# Side-chain swaps in a minibinder against an Aliivibrio TfoX/Sxy protein

The target is a TfoX/Sxy family DNA transformation protein from Aliivibrio, or possibly one domain of it: MITFRSDIDDTGSTLPSVNKVKQLFKDVLSDYDYEITVRPMFGCWRIFAGLIPFSAVIEDKLYFRAGDRNKDLLLIGDMDTYINEGKGFHGAARFYRKPGGFTTEEIRQHSLLSIKSCQDEKNKLKQKTCQRIKNLPNMNIKMERLLKKCGITTRDQLMKVGSVDAYHEILKMNKLTDNYDILYSIDAALKGIHKGVLPLATKKELTHKLRKFGTYNYAQ

The starting design is a helical minibinder of 94 residues: SNLDFDKMSFDEKKKLKEGIKEALSVEEEEKLLKLEDKIEILEYDIQEDEKSSSKKAKKEKKEREKAAKKYRKEYKDVLAALAEANKDVVDALQ

Folding the sequences together gives this model.
Amino acid sequence: MITFRSDIDDTGSTLPSVNKVKQLFKDVLSDYDYEITVRPMFGCWRIFAGLIPFSAVIEDKLYFRAGDRNKDLLLIGDMDTYINEGKGFHGAARFYRKPGGFTTEEIRQHSLLSIKSCQDEKNKLKQKTCQRIKNLPNMNIKMERLLKKCGITTRDQLMKVGSVDAYHEILKMNKLTDNYDILYSIDAALKGIHKGVLPLATKKELTHKLRKFGTYNYAQ
Amino acid sequence: SNLDFDKMSFDEKKKLKEGIKEALSVEEEEKLLKLEDKIEILEYDIQEDEKSSSKKAKKEKKEREKAAKKYRKEYKDVLAALAEANKDVVDALQ
């Protein structure tokens, strides 16, 4: 059992509970290749396994980060939760308090769940970011919003639809100009190149395909 | 290694965020991304307002500039707090 009472050591240290927590996780996770570090963040001490923030000390109490793998623990009922209701950014993360009486193995299990949950969520965010249309060449937030109105929200969806069909959907929803620059921007984005290097033959092919939808009604 | 956030451009702040990205929680990173989107949308809309001399466009530009100032301040405050919390990473970027 680990107590978080703040006992001042003989040297007068002001952080004895944090040092005990750091050593606890070093011991508990000794079979794993994690470097345990502690950083002061947003009025608390955040505990890292490598670069993965999985635990916190808040007001001298130990917490685990709540995420996808351990959210069911929030439903068990007897675990205190801490949602940092602080101002600004730092209140976004959720934590639950370590119950008294946890064995070393229980601490290890919860630590690993929090670490893996954070890693899973980081990987999902990376995948989501990779799928954002604004992050493609020639694209921006404005183009992403336009395509979203057409039901095209991801890179993979845009690739499946194709540049000509996507541009046609934009024209159907917006009376914006007969500007083929948007068409070329989308096509170049899907090819991973700047629109300025799109070959003339490709431009002619794209406009030929577009004419099959009867878009000549917008040309003047 | 003292950062002067008042003198940093939005692009410089985004570069700082990318430098400390590995230390951010998912929630922290998502919040910064949402603020970036809001600022970028406003900047594009302000550019469109500048193309018109109409009274309506000038009024809307002023409203959007006020909103952009608010979001840029929020972004600055959040990033400063994160940079302080990750000072070892920030010092390595110098």

The target site combines strand and loop residues, including R39, M41, F42, R46, F48, R65 and F89 to A93, with a largely helical stretch from E121 to R145. The binder lays its second helix across both regions, while its third helix and the following loop reach target R39, M41 and F42. All structures and outcomes here come from structure prediction, and no binding has been measured.

## Trial 1. Positions 27, 32 and 37

The swaps are E to D at position 27, L to I at 32 and D to N at 37. Binder E27 forms a salt bridge with target R65, L32 rests on target F89, and D37 pairs with target R132 and K134.

Relative to the starting design, the swaps are predicted to strongly disfavor complex formation. No reliable placement of the binder emerges. Shortening one acid and neutralizing another may weaken its hold on the basic site.

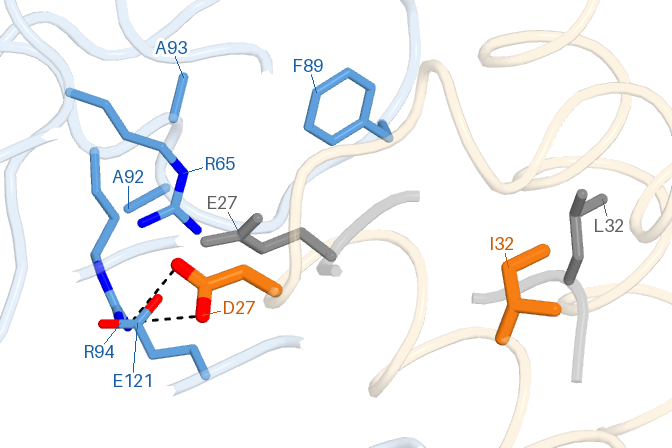
E to D at 27 and L to I at 32 near target R65 and F89, with old side chains gray, new ones orange and target residues blue. Each close-up shows one of several predicted models, with close polar atoms joined by dashes; some don't hold up in repeat predictions, and the text doesn't count them.

## Trial 2. Positions 27 and 28

This trial swaps E to Q at position 27 and E to R at 28. The original glutamates pair with target R65 and R46, respectively.

In the prediction, the swaps seem to hurt binding badly. The binder's position is again uncertain, plausibly because both arginines lose their acidic partners.

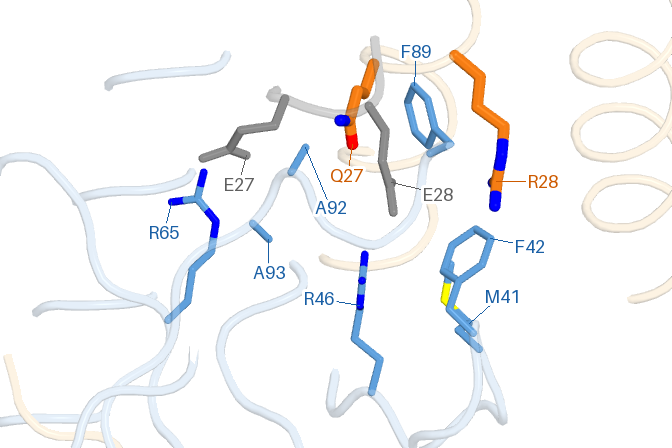
E to Q at 27 and E to R at 28, laid onto the earlier design's pose near target R46 and R65.

## Trial 3. Positions 31 and 44

The swaps are K to Y at position 31 and Y to D at 44. Binder K31 touches target F89 and hydrogen-bonds to the backbone of G88, while binder Y44 lies against target N140, I141 and K142.

With these swaps, the modelled binder appears to bind more tightly, and it becomes the running best. Y31 lies on target G88 and F89 and hydrogen-bonds to the F89 backbone. D44 keeps contact with target K142 and forms a salt bridge with R145. Removing a positive charge and adding a negative one probably suits this basic surface, though either swap could be responsible.

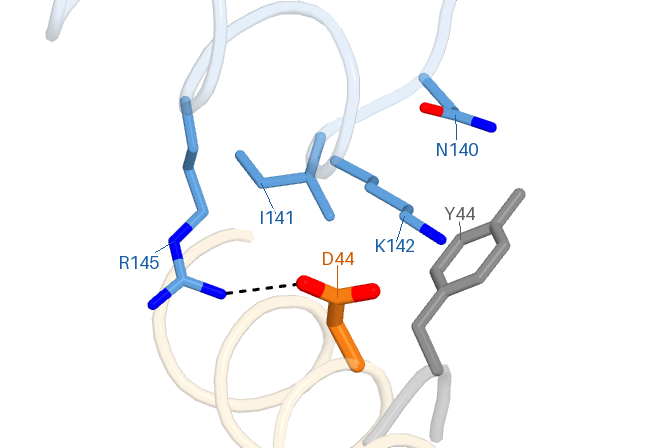
Y to D at 44 beside target N140, I141, K142 and R145.

## Trial 4. Positions 26, 30 and 85

Here the swaps are V to N at position 26, E to F at 30 and A to Y at 85. Binder V26 sits against target E121 and K122, E30 against target L125, and A85 against target M41.

Relative to the running best, the swaps are predicted to disfavor complex formation. N26 additionally reaches target L125 and Y85 reaches target P40, but F30 finds no stable partner. Trading an acid for an unengaged ring may outweigh those additions.

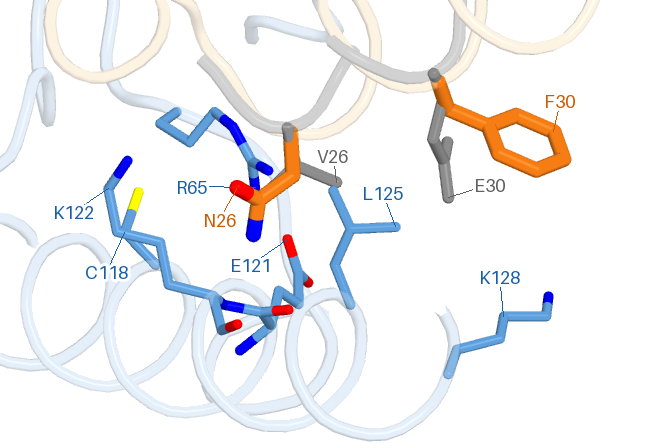
V to N at 26 and E to F at 30 near target E121, K122 and L125.

## Trial 5. Positions 28 and 29

The swaps are E to R at position 28 and E to L at 29. Binder E28 pairs with target R46 and touches F89, while binder E29 leans on target L125.

The pair is expected to hurt binding severely. L29 retains its contact, but R28, lying on target F42 and F89, brings positive charge close to R46. Repulsion in place of a salt bridge is the likely problem, and binder A81 also loses target F42.

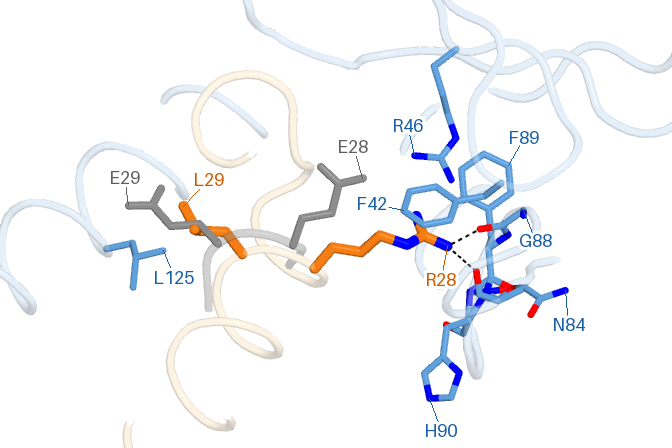
E to R at 28 and E to L at 29 with target F42, R46, F89 and L125.

## Trial 6. Positions 28 and 82

This trial swaps E to K at position 28 and L to F at 82. Binder E28 is the partner of target R46, and L82 nestles against target F42 and F89.

The binder is predicted to bind far less tightly, and it has no dependable pose. Lysine probably meets the same repulsion as arginine at 28, leaving the effect of F82 unknown.

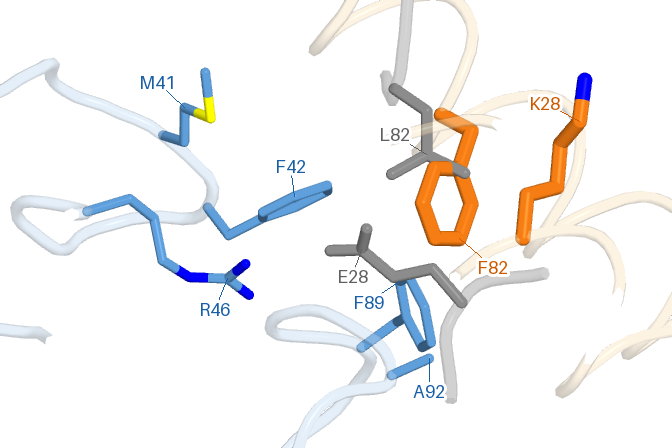
L to F at 82 and E to K at 28 near target F42, R46 and F89.

## Trial 7. Positions 29, 81 and 86

The swaps are E to Y at position 29, A to V at 81 and N to W at 86. The original residues touch target L125, touch target F42 and hydrogen-bond to target R39, respectively.

In the model, the swaps seem to disfavor complex formation relative to the running best. Y29 stays on target L125, V81 adds target M41, and W86 covers target R39, F48 and L51. This broader packing does not explain the decline, although the lost charge at 29 might contribute.

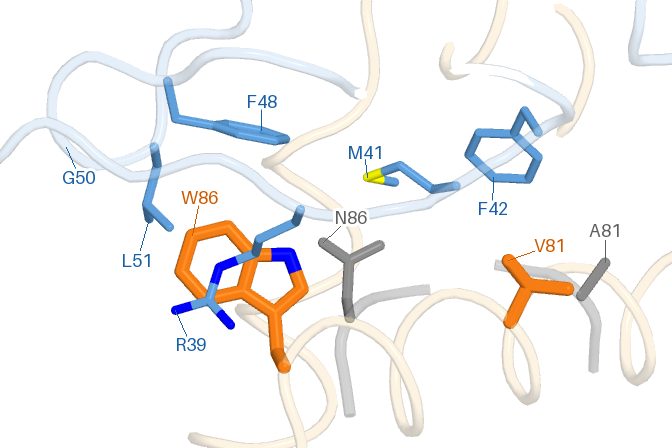
N to W at 86 and A to V at 81 among target R39, M41, F42, F48 and L51.

## Trial 8. Positions 22, 49 and 86

Here the swaps are E to D at position 22, D to L at 49 and N to F at 86. The backbone of binder E22 hydrogen-bonds to target K122, D49 has no lasting target contact, and N86 hydrogen-bonds to target R39.

The set is predicted to help binding and joins Y31 and D44 in the running best. D22 keeps the backbone bond, L49 remains uninvolved, and F86 settles against target R39, M41 and F48. A phenyl ring suits methionine, another ring and the flat face of arginine, making F86 a plausible but unisolated contributor. Elsewhere, binder Y31 now rests on target H90.

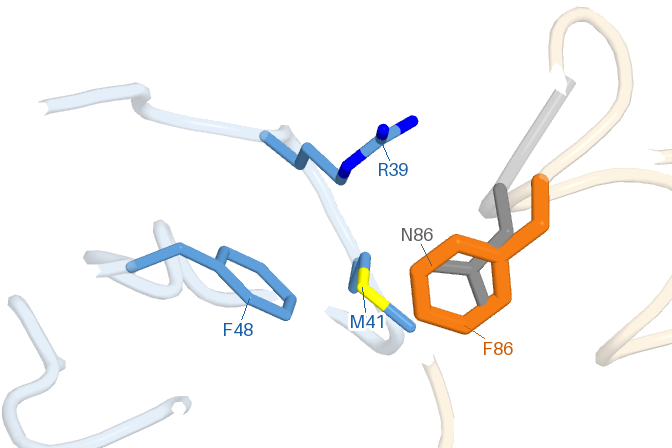
N to F at 86 beside target R39, M41 and F48.

## Trial 9. Positions 29, 33 and 44

The swaps are E to N at position 29, L to A at 33 and D to M at 44. Binder E29 touches target L125, L33 grazes target L125 and T129, and D44 touches target K142 and pairs with R145.

With these swaps, the modelled binder appears to bind less tightly. N29 keeps its contact, A33 has none, and M44 lies on target N140 and K142. Target R145 loses its salt bridges to binder positions 44 and 45, suggesting that charge serves better than bulk at 44.

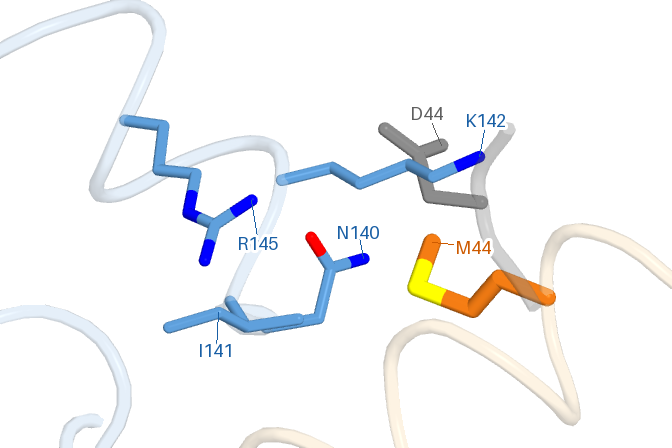
D to M at 44 near target N140, K142 and R145.

## Trial 10. Positions 26 and 29

This trial swaps V to L at position 26 and E to K at 29. Binder V26 fits against target E121 and K122, and E29 against target L125.

Relative to the running best, the swaps are computed to strongly disfavor complex formation. K29 remains on target L125, but L26 shifts from target K122 to L125. The backbones of binder D22 and L24 both lose target K122, so extra bulk or reversed charge may displace this segment.

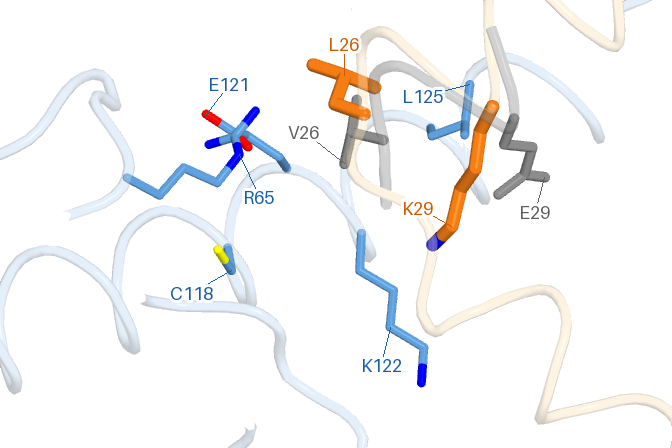
V to L at 26 and E to K at 29 near target E121, K122 and L125.

## Trial 11. Positions 27, 40 and 81

The swaps are E to L at position 27, E to H at 40 and A to V at 81. Binder E27 pairs with target R65, E40 pairs with target K134 and touches I141, and A81 meets target F42.

In the prediction, these swaps seem to hurt binding greatly. L27 lies on target A92 and A93, H40 on target I141, and V81 still on target F42. Both salt bridges vanish, along with those to target R145, and packing apparently cannot compensate.

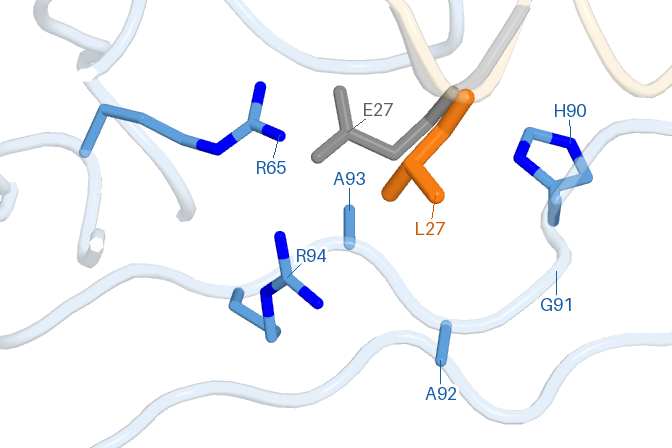
E to L at 27 near target R65, A92 and A93.

## Trial 12. Positions 29, 30 and 33

Here the swaps are E to Q at position 29, E to H at 30 and L to E at 33. Both glutamates lean on target L125, which binder L33 only brushes.

The binder is expected to bind much less tightly. Q29 keeps its contact and E33 gains a salt bridge with target R132, but H30 disengages and binder D44 and D45 release target R145. The glutamates may contribute through overall charge as well as packing.

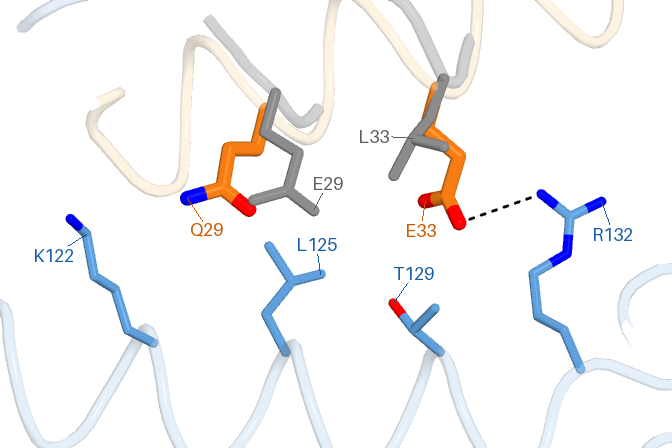
L to E at 33 and E to Q at 29 near target L125, T129 and R132.

## Trial 13. Positions 17, 41 and 86

The swaps are K to M at position 17, I to D at 41 and F to N at 86. Binder K17 makes no regular target contact, I41 touches target I141 and R145, and F86 covers target R39, M41 and F48.

Relative to the running best, the swaps are predicted to disfavor complex formation. M17 stays uninvolved, and N86 offers only its hydrogen bond to target R39. D41 pairs with target K142 and R145, while binder D44 and D45 lose R145. The new acid may merely compete with its neighbors, and the ring's packing is gone.

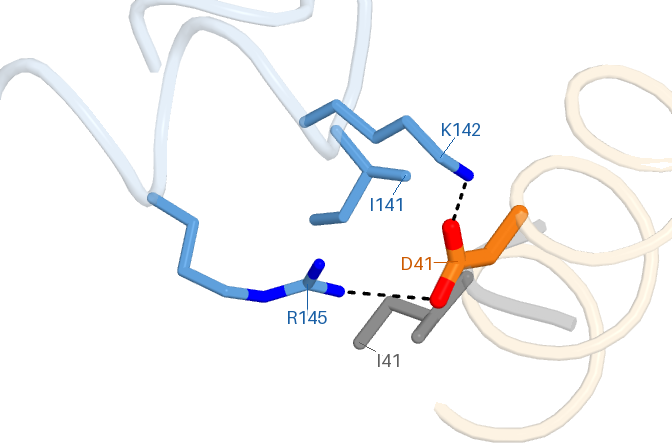
I to D at 41 beside target I141, K142 and R145.

## Trial 14. Positions 22, 24 and 40

This trial swaps D to E at position 22, L to K at 24 and E to Q at 40. Binder D22 and L24 hydrogen-bond to target K122 through their backbones, and E40 pairs with target K134.

The set is predicted to hurt binding sharply. Both backbone bonds survive and E22 pairs with target K126, but Q40 offers target K134 only a hydrogen bond, and the salt bridges to target R145 disappear. A less negative binder probably suits the site less well.

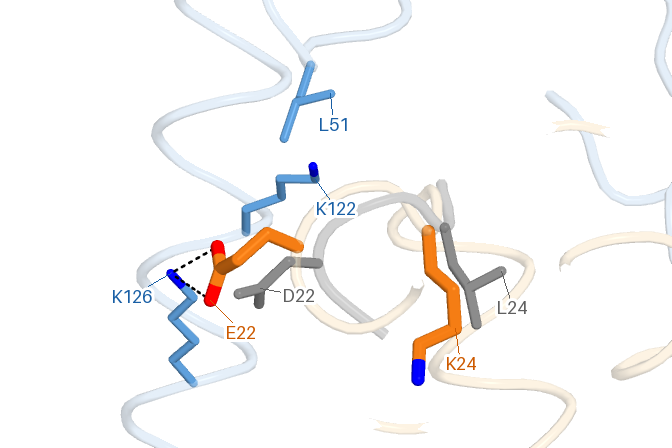
D to E at 22 and L to K at 24 near target L51, K122 and K126.

## Trial 15. Positions 41 and 74

The swaps are I to N at position 41 and E to K at 74. Binder I41 lies against target I141 and R145, while E74 has no persistent target contact.

With these swaps, the modelled binder appears to bind about as tightly, and the running best is retained. N41 still touches target I141 and hydrogen-bonds to R145, while K74 stays unengaged. Position 41 seems not to require a hydrophobic side chain.

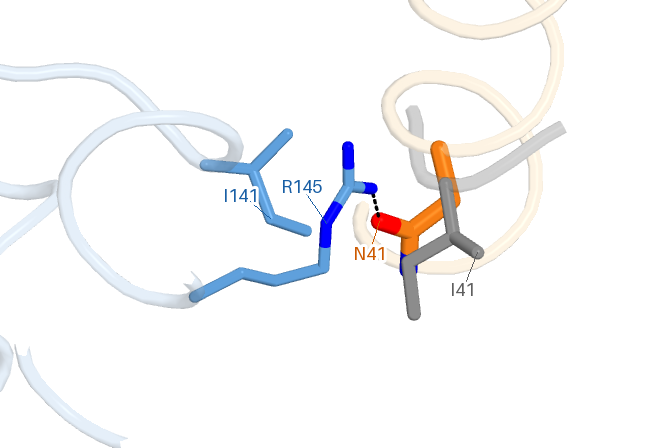
I to N at 41 beside target I141 and R145.

## Trial 16. Positions 22 and 27

Here the swaps are D to E at position 22 and E to S at 27. Binder D22 holds target K122 through its backbone, while E27 pairs with target R65 and touches G91 and A93.

Relative to the running best, the swaps are computed to strongly disfavor complex formation. E22 keeps its bond and adds target L51, and S27 hydrogen-bonds to the backbone of target A92. Serine cannot balance the charge of target R65, which is the likelier cost, and the salt bridges to target R145 also lapse.

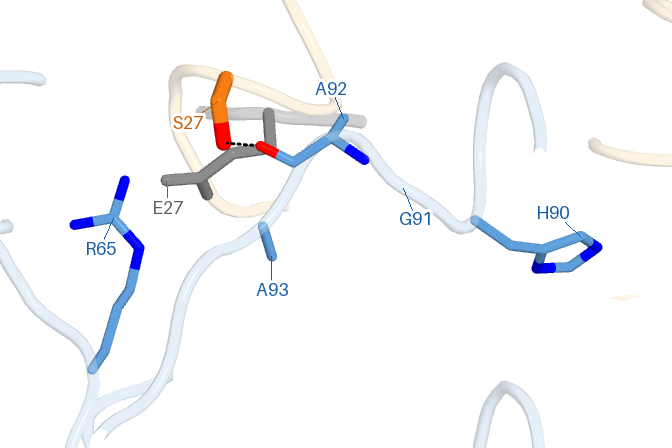
E to S at 27 near target R65, G91, A92 and A93.

## Trial 17. Positions 30, 40 and 45

The swaps are E to F at position 30, E to V at 40 and D to E at 45. Binder E30 touches target L125, while E40 and D45 pair with target K134 and R145, respectively.

In the model, the swaps seem to hurt binding badly. F30 scarcely reaches target L125, V40 keeps only target I141, and E45 loses steady contact. Binder D44 also releases target R145, so the helix probably lacks its charged anchors at this end.

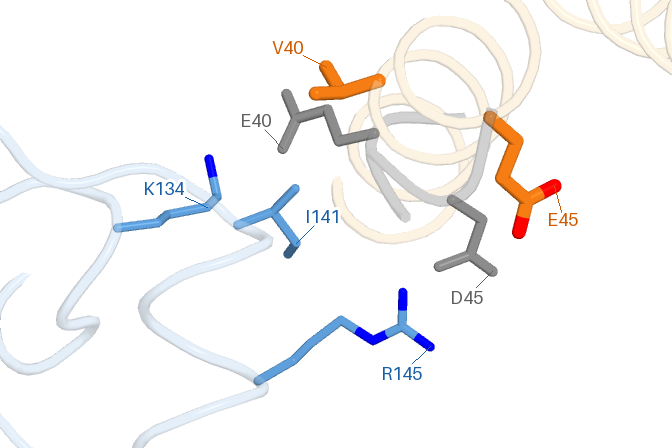
E to V at 40 and D to E at 45 near target K134, I141 and R145.

## Trial 18. Positions 27, 29 and 31

This trial swaps E to D at position 27, E to L at 29 and Y to L at 31. Binder E27 pairs with target R65, E29 touches target L125, and Y31 rests on target H90.

The binder is predicted to bind far less tightly. D27 pairs with target R65 and R94, L29 stays on target L125, and L31 lies on target F89. These local contacts do not explain the loss, but binder D44 and D45 release target R145, perhaps because the helix shifts.

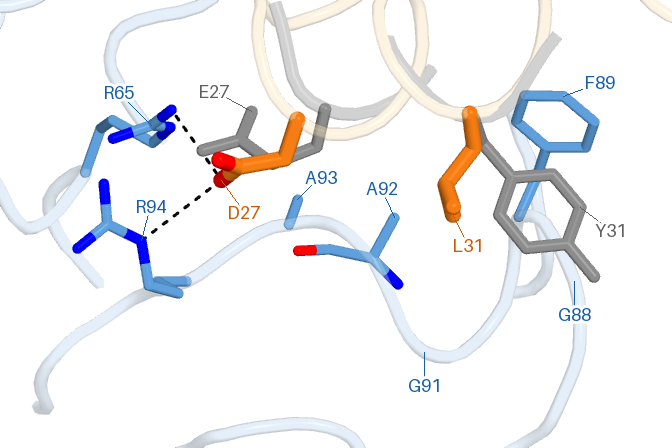
E to D at 27 and Y to L at 31 near target R65, F89 and R94.

## The resulting design

The overall best comes from trial 8 and carries D22, Y31, D44, L49 and F86. Its modelled interface is confident, and it is predicted to bind far better than the starting design.

Its sequence is: SNLDFDKMSFDEKKKLKEGIKDALSVEEEEYLLKLEDKIEILEDDIQELEKSSSKKAKKEKKEREKAAKKYRKEYKDVLAALAEAFKDVVDALQ

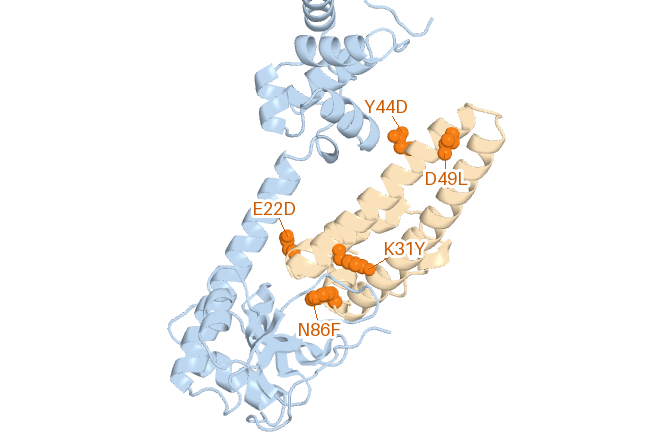
The whole final complex, with the target pale blue, the binder pale orange and side chains that differ from the start as orange spheres.

## What the predictions favor against this target

Every trial combines swaps, so preferences at individual positions remain inferences. The predictions chiefly favor an acidic second helix facing the target's basic residues: binder E27 with target R65, E28 with R46, D37 with R132 and K134, E40 with K134, D44 and D45 with R145, and E48 with K142. Side-chain length may matter too, since both variants with aspartate at 27 fare much worse.

Around these charges, the favored design places binder V26 against target E121 and K122, Y31 on target H90, and F86 against target R39, M41 and F48. Binder A81, L82 and A85 cover target F42 and M41, D88 pairs with target R39, and the backbone at 22 and 24 holds target K122. Position 41 appears to accept asparagine as well as isoleucine.

The predictions argue against positive charge at binder position 28 and against replacing the glutamates at 27, 29, 30 or 40, even where a substitute preserves the packing. They give no support to enlarging A81 or A85. Added contact alone is a poor guide, and variants that loosen the hold of binder D44 and D45 on target R145 are consistently predicted to bind less well.